Design review of a minibinder against RibD

The target is RibD, an enzyme of riboflavin biosynthesis. Its site is a broad surface of loops, helices and strands, where many lysines and arginines lie beside small hydrophobic patches.

Target sequence: MQSNILDDKFFMKKALLLAKKANWRTSPNPMVGAVIVKNGKIISEGYHKKAGLPHAEAEAIRNANESLKGATLYVTLEPCCHKDKKTPPCTDAIINSGINRVVIGMRDPNPKVSGKGVEILNNHGIKVIEGVLEEEVKKLNEFYIKYITTSRPFVILKIAMTLDGKIATPLGESKWITSEKSRKFVHLIRSRVDALLSAYGTVLKDNPMFTSRIKGGKNPLRVIIDPELKIPLNYHVYNPPPNTIAVVHEKKLNDKNIKHLIHRGIEIVSFSSEKVDLQWLMEELGKRQITSLMIEGGSSLNSYALWSGIVDKLMIFIAPKIIGGAQSYPSIGGNIYKNLDEAFEIKDLKIRMFGGDIFIEGYLKGLKKF

Starting binder, 75 residues: MLEWVELSRSQQRRAARIGRRLERRGDRASLTYRTDEYIAYRFRLYDRRDGRYYLVFATRDFRTGNVSFRARYSR

Co-folded model of the target and the binder:
């Protein structure tokens, strides 16, 4: 027989693939998968499909058609120990099932419960192995990890630019800088995040729908900064579906258009400061259980988001085009800059090709920190 | 999920009571906005009959006294 570690990685990979079947529809819950193995064969499996439905390990136990005595459970996330009025904790289900070995991808980063599931299982004589494919599990659940540890969404800044760093010509021409393949990938990301942030300047220019256009995929909640209510009521963002939050200055709360937005089911969020505080806005989104946010803004919003310190991950698409021009819109504009020794450094940088475009992704705070 | 769910009539009555209490207290943490015509709150509601948490958005129209609700499932 080969090493138990090689077998454990194989079965954890199966659990991870099951977790991915939820297709980011479990928010605010993580994506979790489980397999139960006996005599070297998977005898049952489960994954968490949606918030409010059974946990992965409970589904795997329920689906079993044979005795689980002496079996190994592989689960991507530490089993819950929290009691629900209608269901027992997953630790109780595991203990009562006859499973005697549990392999875990990662501990639950929730500080209220981290390690408690492992402790309970160990105290009942169940062998627990941790950390199998941990980095892959962390990447799959980076939205949950950020949200549960900070009460704020994981924030992606998306930039589509020319090779010379421009997002539009001086006259505002911007369609289409990047390839169709790159744009389709952006729509895929829209289908995975809970919300999308943009501002009135981009909306006035492009009148975007901000939909995912993925069959069977969700549309993100549209969070639109429109402090002075300049966006006309006939624009797409003010005509649900999909749902919209309008972020407005409090001085505009008695504008006649507010009642129209309210009647359309658009949520109003107001602020009193001269400029909206983006850290405050992330707190407000967290209170609404928004775990992830993609910023699809213009030059000014991109700059303000970076300077505000809210961005976790960059996604940059670079087309093999040069448009030049001092007055062309840079990808990151505004009046604030960093000296070279203070520059933002991007961690865990990865580069790949999307057809003719260069795709770069990386982290401002590092993937392994949580 | 960010999909809206319908509250039952009993859930709506309880949500309305919570909203009036928050308004009387001047609760700023749950207040989302106030205009000359509307006041709106966001809060969690637990219903032990179905074992679910709801994130509730309640808006009271001062002119009619009516309260409207939108809700999502919550953690």
């Amino acid at each position: 027989m080969q090493s138990n570690i090689l077998d454990d990685k194989f079965f954890m990979k199966k659990a991870l693939l099951l977790a991915k079947k939820a297709n980011w529809r479990t928010s605010p819950n993580p994506m979790v998968g489980a397999v139960i193995v006996k005599n070297g064969k998977i005898i049952s499996e489960g994954y968490h499909k949606k918030a409010g439905l059974p946990h992965a390990e409970a589904e795997a136990i329920r689906n079993a058609n044979e005795s689980l005595k002496g079996a190994t459970l592989y689960v991507t996330l530490e089993p819950c120990c929290h009691k629900d009025k209608k269901t027992p904790p997953c630790t109780d289900a595991i203990i009562n099932s006859g499973i005697n070995r549990v392999v875990i991808g990662m501990r639950d980063p929730n500080p209220k419960v981290s390690g408690k599931g492992v402790e309970i299982l160990n105290n009942h004589g169940i062998k627990v192995i941790e950390g199998v494919l941990e980095e892959e599990v962390k990447k799959l659940n980076e939205f949950y990890i950020k949200y549960i540890t900070t009460s704020r969404p994981f924030v992606i800044l998306k930039i589509a630019m020319t090779l010379d760093g421009k997002i539009a010509t001086p006259l505002g021409e911007s369609k289409w800088i990047t390839s169709e393949k790159s744009r389709k990938f952006v729509h895929l990301i829209r289908s995975r995040v809970d919300a999308l942030l943009s501002a009135y300047g981009t909306v006035l220019k492009d009148n975007p729908m901000f939909t995912s256009r993925i069959k069977g995929g969700k549309n993100p909640l549209r969070v639109i900064i429109d402090p002075e209510l300049k966006i006309p009521l006939n624009y797409h963002v003010y005509n649900p579906p999909p749902n919209t939050i309008a972020v407005v200055h409090e001085k505009k709360l008695n504008d006649k258009n507010i009642k129209h937005l309210i009647h359309r089911g658009i949520e109003i969020v107001s602020f009193s400061s001269e400029k909206v505080d983006l850290q405050w806005l992330m707190e407000e989104l967290g209170k609404r259980q928004i775990t992830s946010l993609m910023i699809e803004g213009g030059s000014s919003l991109n700059s303000y988001a970076l300077w505000s310190g809210i961005v976790d991950k960059l996604m940059i698409f670079i087309a093999p085009k040069i448009i030049g021009g001092a007055q062309s819109y840079p990808s990151i504009g505004g009046n604030i800059y960093k000296n070279l020794d203070e520059a933002f450094e991007i961690k865990d940088l990865k580069i790949r090709m999307f057809g003719g475009d260069i795709f770069i992704e990386g982290y401002l705070k590092g993937l392994k920190k949580f | 999920m960010l999909e809206w769910v319908e509250l039952s009539r009993s859930q709506q009555r309880r949500a309305a009571r919570i909203g009036r209490r928050l308004e009387r207290r001047g609760d700023r943490a749950s207040l989302t906005y106030r205009t000359d015509e509307y006041i709106a709150y966001r809060f969690r509601l637990y219903d032990r009959r179905d074992g679910r948490y709801y994130l509730v958005f309640a808006t009271r129209d001062f002119r009619t006294g009516n309260v409207s609700f939108r809700a999502r499932y919550s953690r």

The binder lays its sheet against target residues I262, E267, I268 and R288. Its N-terminus reaches the target's D194 and L221, and its C-terminus meets P28, N29 and Q289. All structures and outcomes here come from computation, with none measured in the laboratory. Each design is made from the working design, the best one so far, and compared with it.

The first design combines L2I and R42Y. L2, in the N-terminal loop, rests on target D194 and L221, while R42 on the second strand lies against the similarly charged K287 and R288 of the target. The modelled interaction gets much stronger, and this becomes the working design. I2 keeps both neighbours and adds a backbone hydrogen bond to D194, Y42 leans on R288, and binder M1 gains backbone bonds with target W24 and R192. A better seated N-terminus may explain the gain. A like-charge contact also disappears, but this pair cannot show whether that matters.

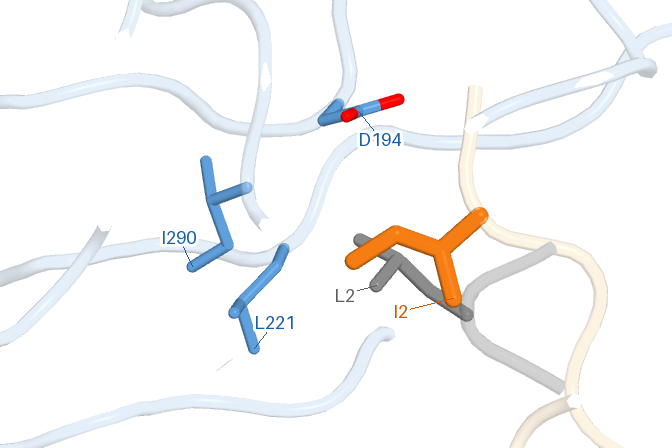
L2I beside target D194, L221 and I290, with the old side chain gray, the new one orange and target residues blue. Only one of the repeated predictions is pictured each time, with dashes for its possible hydrogen bonds; some don't hold up in repeat predictions, and the text doesn't count them.

S74T and R75S alter the C-terminus. Both original residues hydrogen bond to target Q289, and R75 also bonds to N29 and lies across P28 and I148. The pair is predicted to be very harmful. T74 retains its bond, but S75 only grazes N29, so the likelier cause is that serine is too small to cover this patch.

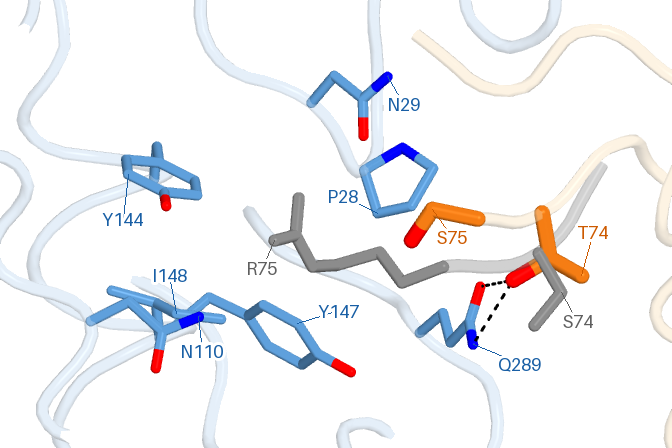
S74T and R75S near target P28, N29, Y147, I148 and Q289.

Next come L55Q on the third strand and Y73M on the fourth. L55 touches target R288 and Q289, and Y73 touches target A51. The modelled interaction weakens, so neither is kept. M73 still meets A51, whereas Q55 holds only Q289. Leucine may suit the nonpolar stem of R288 better than glutamine does, though losing the tyrosine ring could also contribute.

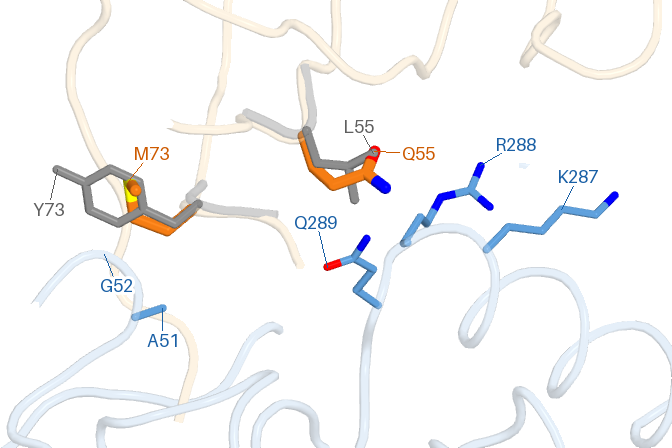
L55Q and Y73M with target A51, G52, R288 and Q289.

E3G replaces a loop glutamate that forms a salt bridge with target R25, and T59M enlarges a third-strand residue that just reaches target I262. Together they are predicted to be very harmful. No reliable bound arrangement emerges, leaving no new contacts to inspect. The lost charge pair, a floppier N-terminus and crowding by methionine are all possible causes.

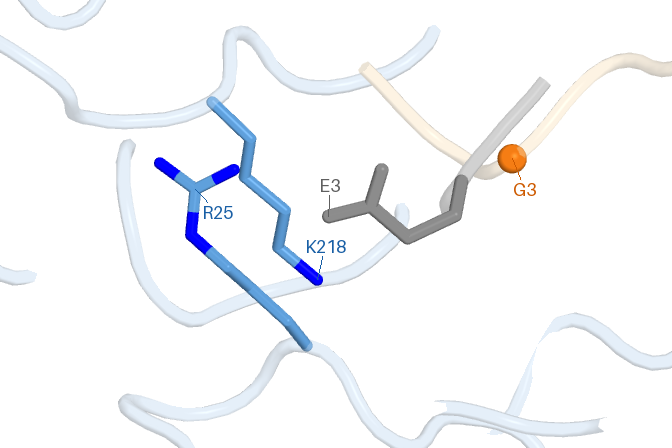
E3G beside target R25 and K218.

Another design pairs R34E with Y42R. R34, on the first strand, has only marginal contact with target L253, while Y42 rests on target R288. The modelled interaction becomes far weaker, and the binder cannot be placed with confidence. Reversing the charge at position 34 might disturb the binder's sheet, alone or together with the restored arginine, but the contacts do not settle this.

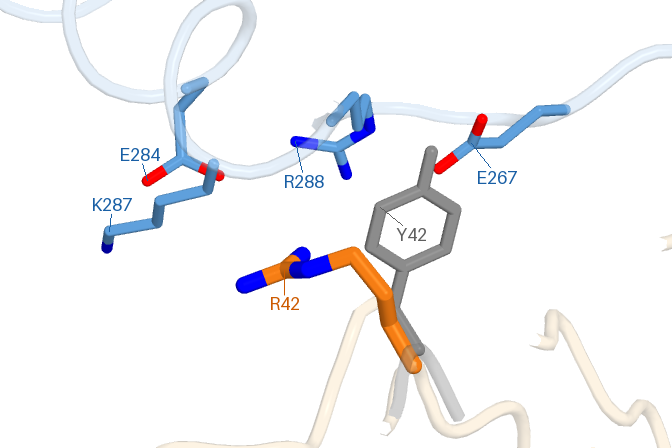
Y42R among target E267, E284, K287 and R288.

R72F and R75H exchange two arginines for rings. From the fourth strand, R72 hydrogen bonds to the target backbone at S27, R288 and Q289, and R75 contacts target P28, N29, I148 and Q289. The prediction is that these changes do great harm, leaving the binding position uncertain. Phenylalanine cannot donate arginine's hydrogen bonds, which is a plausible cause, although histidine may also fit poorly.

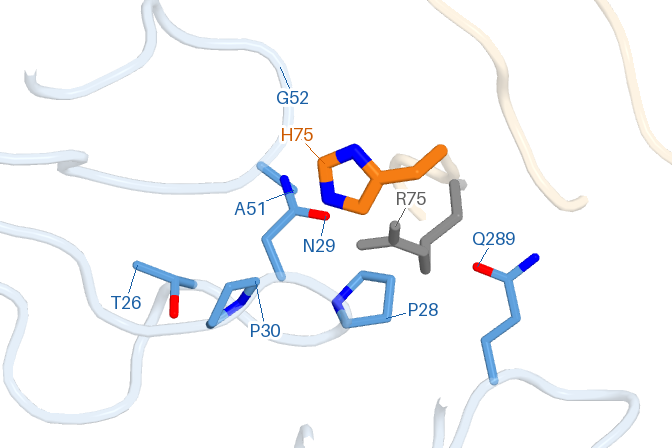
R75H laid onto the working design's pose, with target P28, N29, P30 and Q289.

R49P changes a loop residue that brushes target K86. It comes with R70Y on the fourth strand, where arginine touches target N243, bonds to the G265 backbone and forms a salt bridge with E267. A much weaker modelled interaction results, with no dependable placement. Tyrosine cannot replace the charge pairing and proline restricts the loop, so either could be responsible.

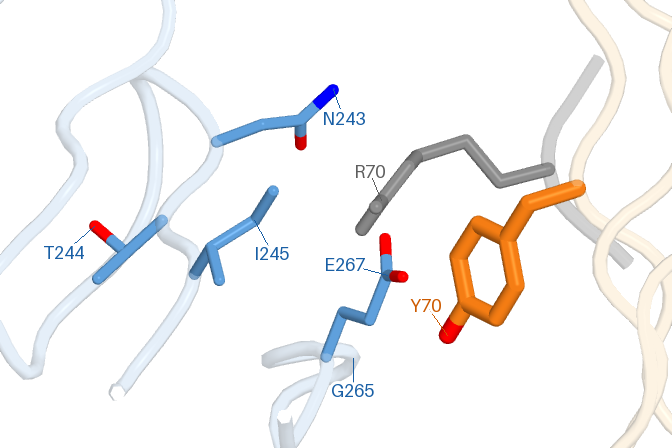
R70Y laid onto the working design's pose, near target N243, G265 and E267.

M1Q and S74A act at opposite ends of the chain. M1 lies against target S191, K218, N219 and P220 while bonding through its backbone, and S74 hydrogen bonds to target Q289. The combination is predicted to be harmful. Q1 adds bonds to the target backbone at R190, S191 and V193, but A74 has no hydroxyl for Q289, and binder I2 loses its bond to target D194. The new bonds apparently fail to make up for the losses.

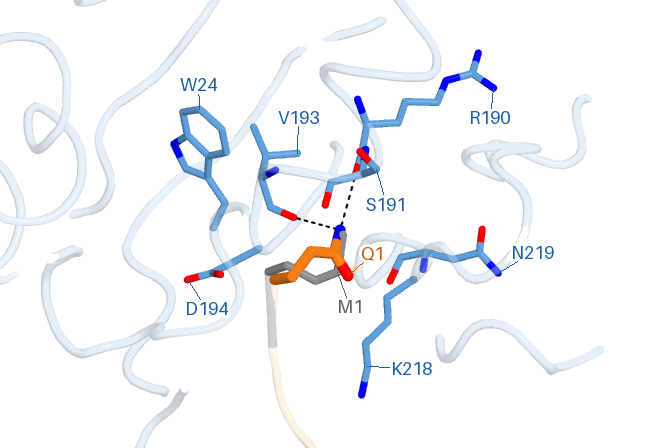
M1Q with target W24, R190, S191, V193, D194 and K218.

Y33F and R70V follow. Y33, on the first strand, sits against target I262 and I268, and R70 has its polar links to target G265 and E267. The modelled interaction weakens sharply. F33 keeps both isoleucine contacts and adds target L253, while V70 merely touches G265. This points to the lost salt bridge and hydrogen bond at position 70, though neither change is tested alone.

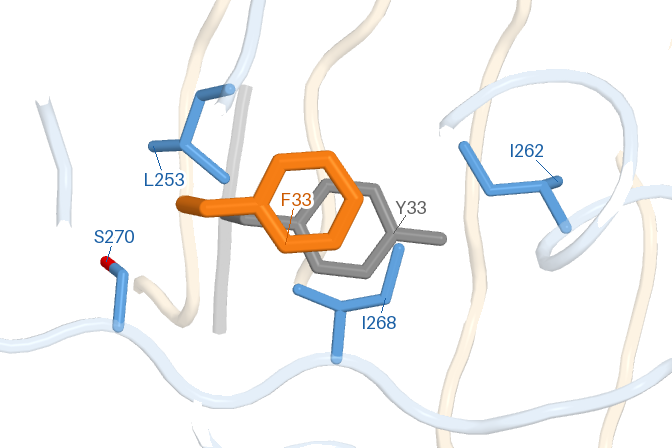
Y33F beside target L253, I262, I268 and S270.

Y33L and R75L put leucine at two sites, replacing the tyrosine on target I262 and I268 and the arginine on target P28, N29 and I148. The pair is predicted to be helpful, and joins L2I and R42Y in the working design. L33 settles against target L253 and I268. L75 covers target P28 and Y147, giving up the N29 bond but retaining the backbone bond to Q289. Both patches seem to welcome a sizeable aliphatic side chain, though the credit cannot be divided.

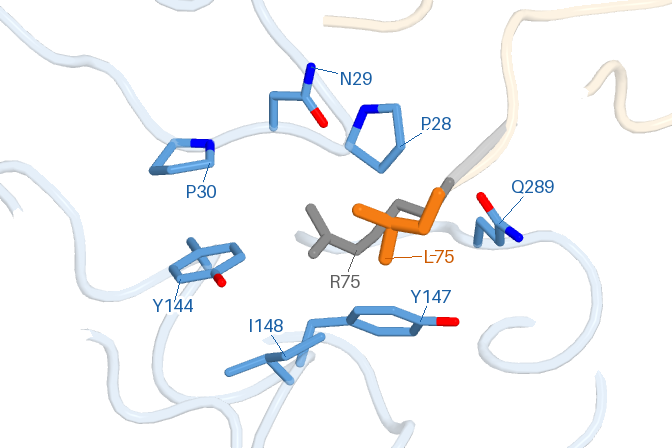
R75L near target P28, N29, Y147, I148 and Q289.

M1G removes the side chain lying along target S191 and K218 to P220, while Q12K alters a helix position with no lasting target contact. The changes are predicted to be harmless but bring no gain, and are not kept. G1 makes backbone bonds with target R190, S191, V193 and K218, and binder I2 trades its D194 bond for one to target N219. Backbone bonding probably compensates for the missing methionine.

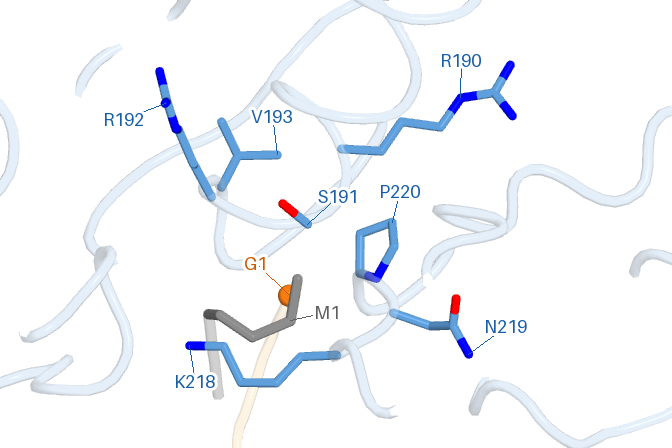
M1G with target R190, S191, V193, K218 and N219.

Y42R is now paired with D50S. In the working design Y42 bonds to target E267 and rests on R288, and the loop residue D50 scarcely reaches target K86. The modelled interaction is about as strong as before, and the working design stands. R42 bonds to the backbone of target K287 despite the nearby positive charges, and S50 remains peripheral. Arginine thus appears tolerable here, which suggests, without proving, that L2I and R34E mattered more in their respective pairs.

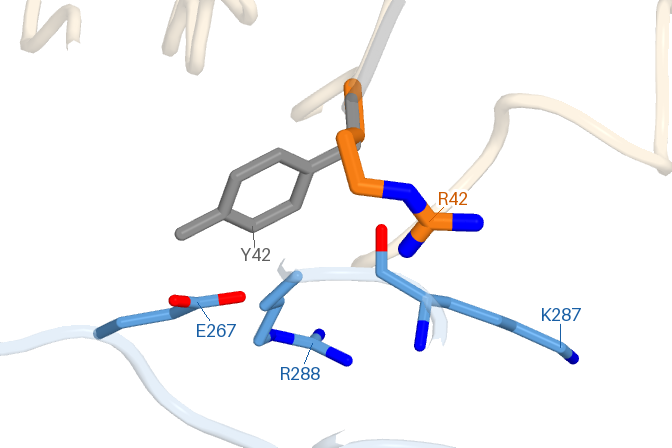
Y42R beside target E267, K287 and R288.

L33A shortens the leucine on target L253 and I268, and E37S replaces a loop residue at the fringe of target K259. This design has a far weaker modelled interaction. A33 hardly reaches I268, S37 makes no steady contact, and binder Y38 and Y42 lose their bonds to target H263 and E267. Alanine likely leaves the hydrophobic patch unfilled and loosens neighbouring contacts.

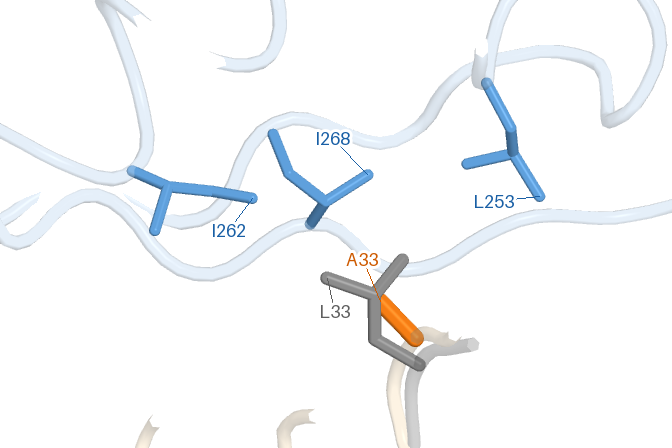
L33A against target L253, I262 and I268.

F62L, in a loop, and N66E, on the fourth strand, change residues that have no consistent contact with the target. They are predicted to be harmless, with no benefit, and are not carried forward. Neither new residue engages the target either, which probably explains the result.

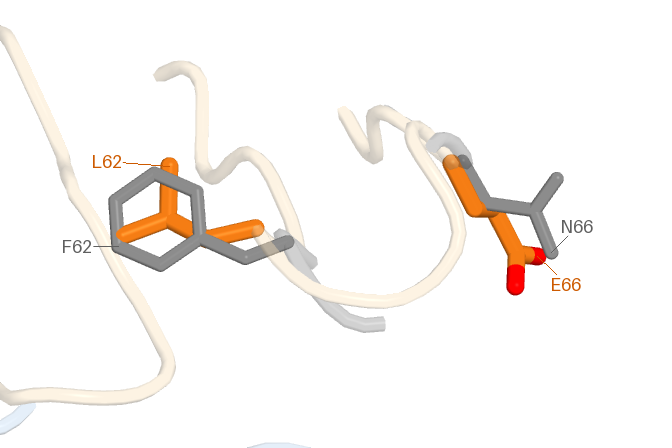
F62L and N66E, with no target residue close enough to draw.

The best design overall carries L2I, Y33L, R42Y and R75L. Its interface is confidently predicted, and its modelled interaction is much stronger than that of the starting binder.

Final sequence: MIEWVELSRSQQRRAARIGRRLERRGDRASLTLRTDEYIAYYFRLYDRRDGRYYLVFATRDFRTGNVSFRARYSL

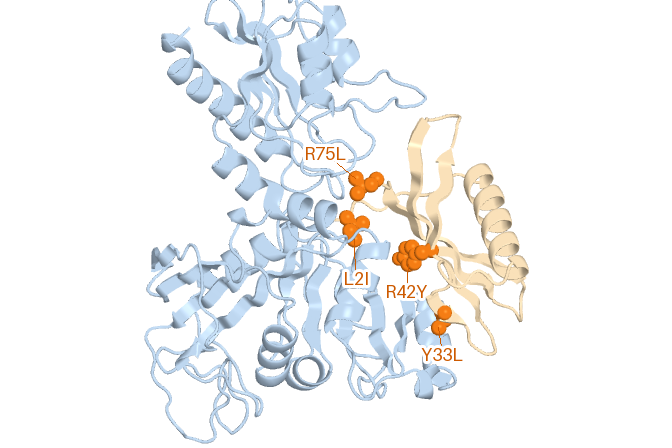
The final complex, with the target pale blue, the binder pale orange and the side chains that differ from the start as orange spheres.

The predictions favor a binder with substantial aliphatic side chains at three places: isoleucine at position 2 against target D194 and L221, leucine at 33 against L253 and I268, and leucine at 75 against P28 and Y147. They also favor keeping the binder's polar links, with R70 paired to target E267, R72 bonded to the target backbone, S74 to target Q289 and E3 near target R25, along with L55 against target R288. Binder positions 1 and 42 allow some latitude, as do 12, 50, 62 and 66, which make little or no contact. The changes to avoid are small residues at 33 or 75, histidine at 75, glutamine at 55 and any that remove those polar links. Because every change comes paired with another, each single-position preference remains an inference.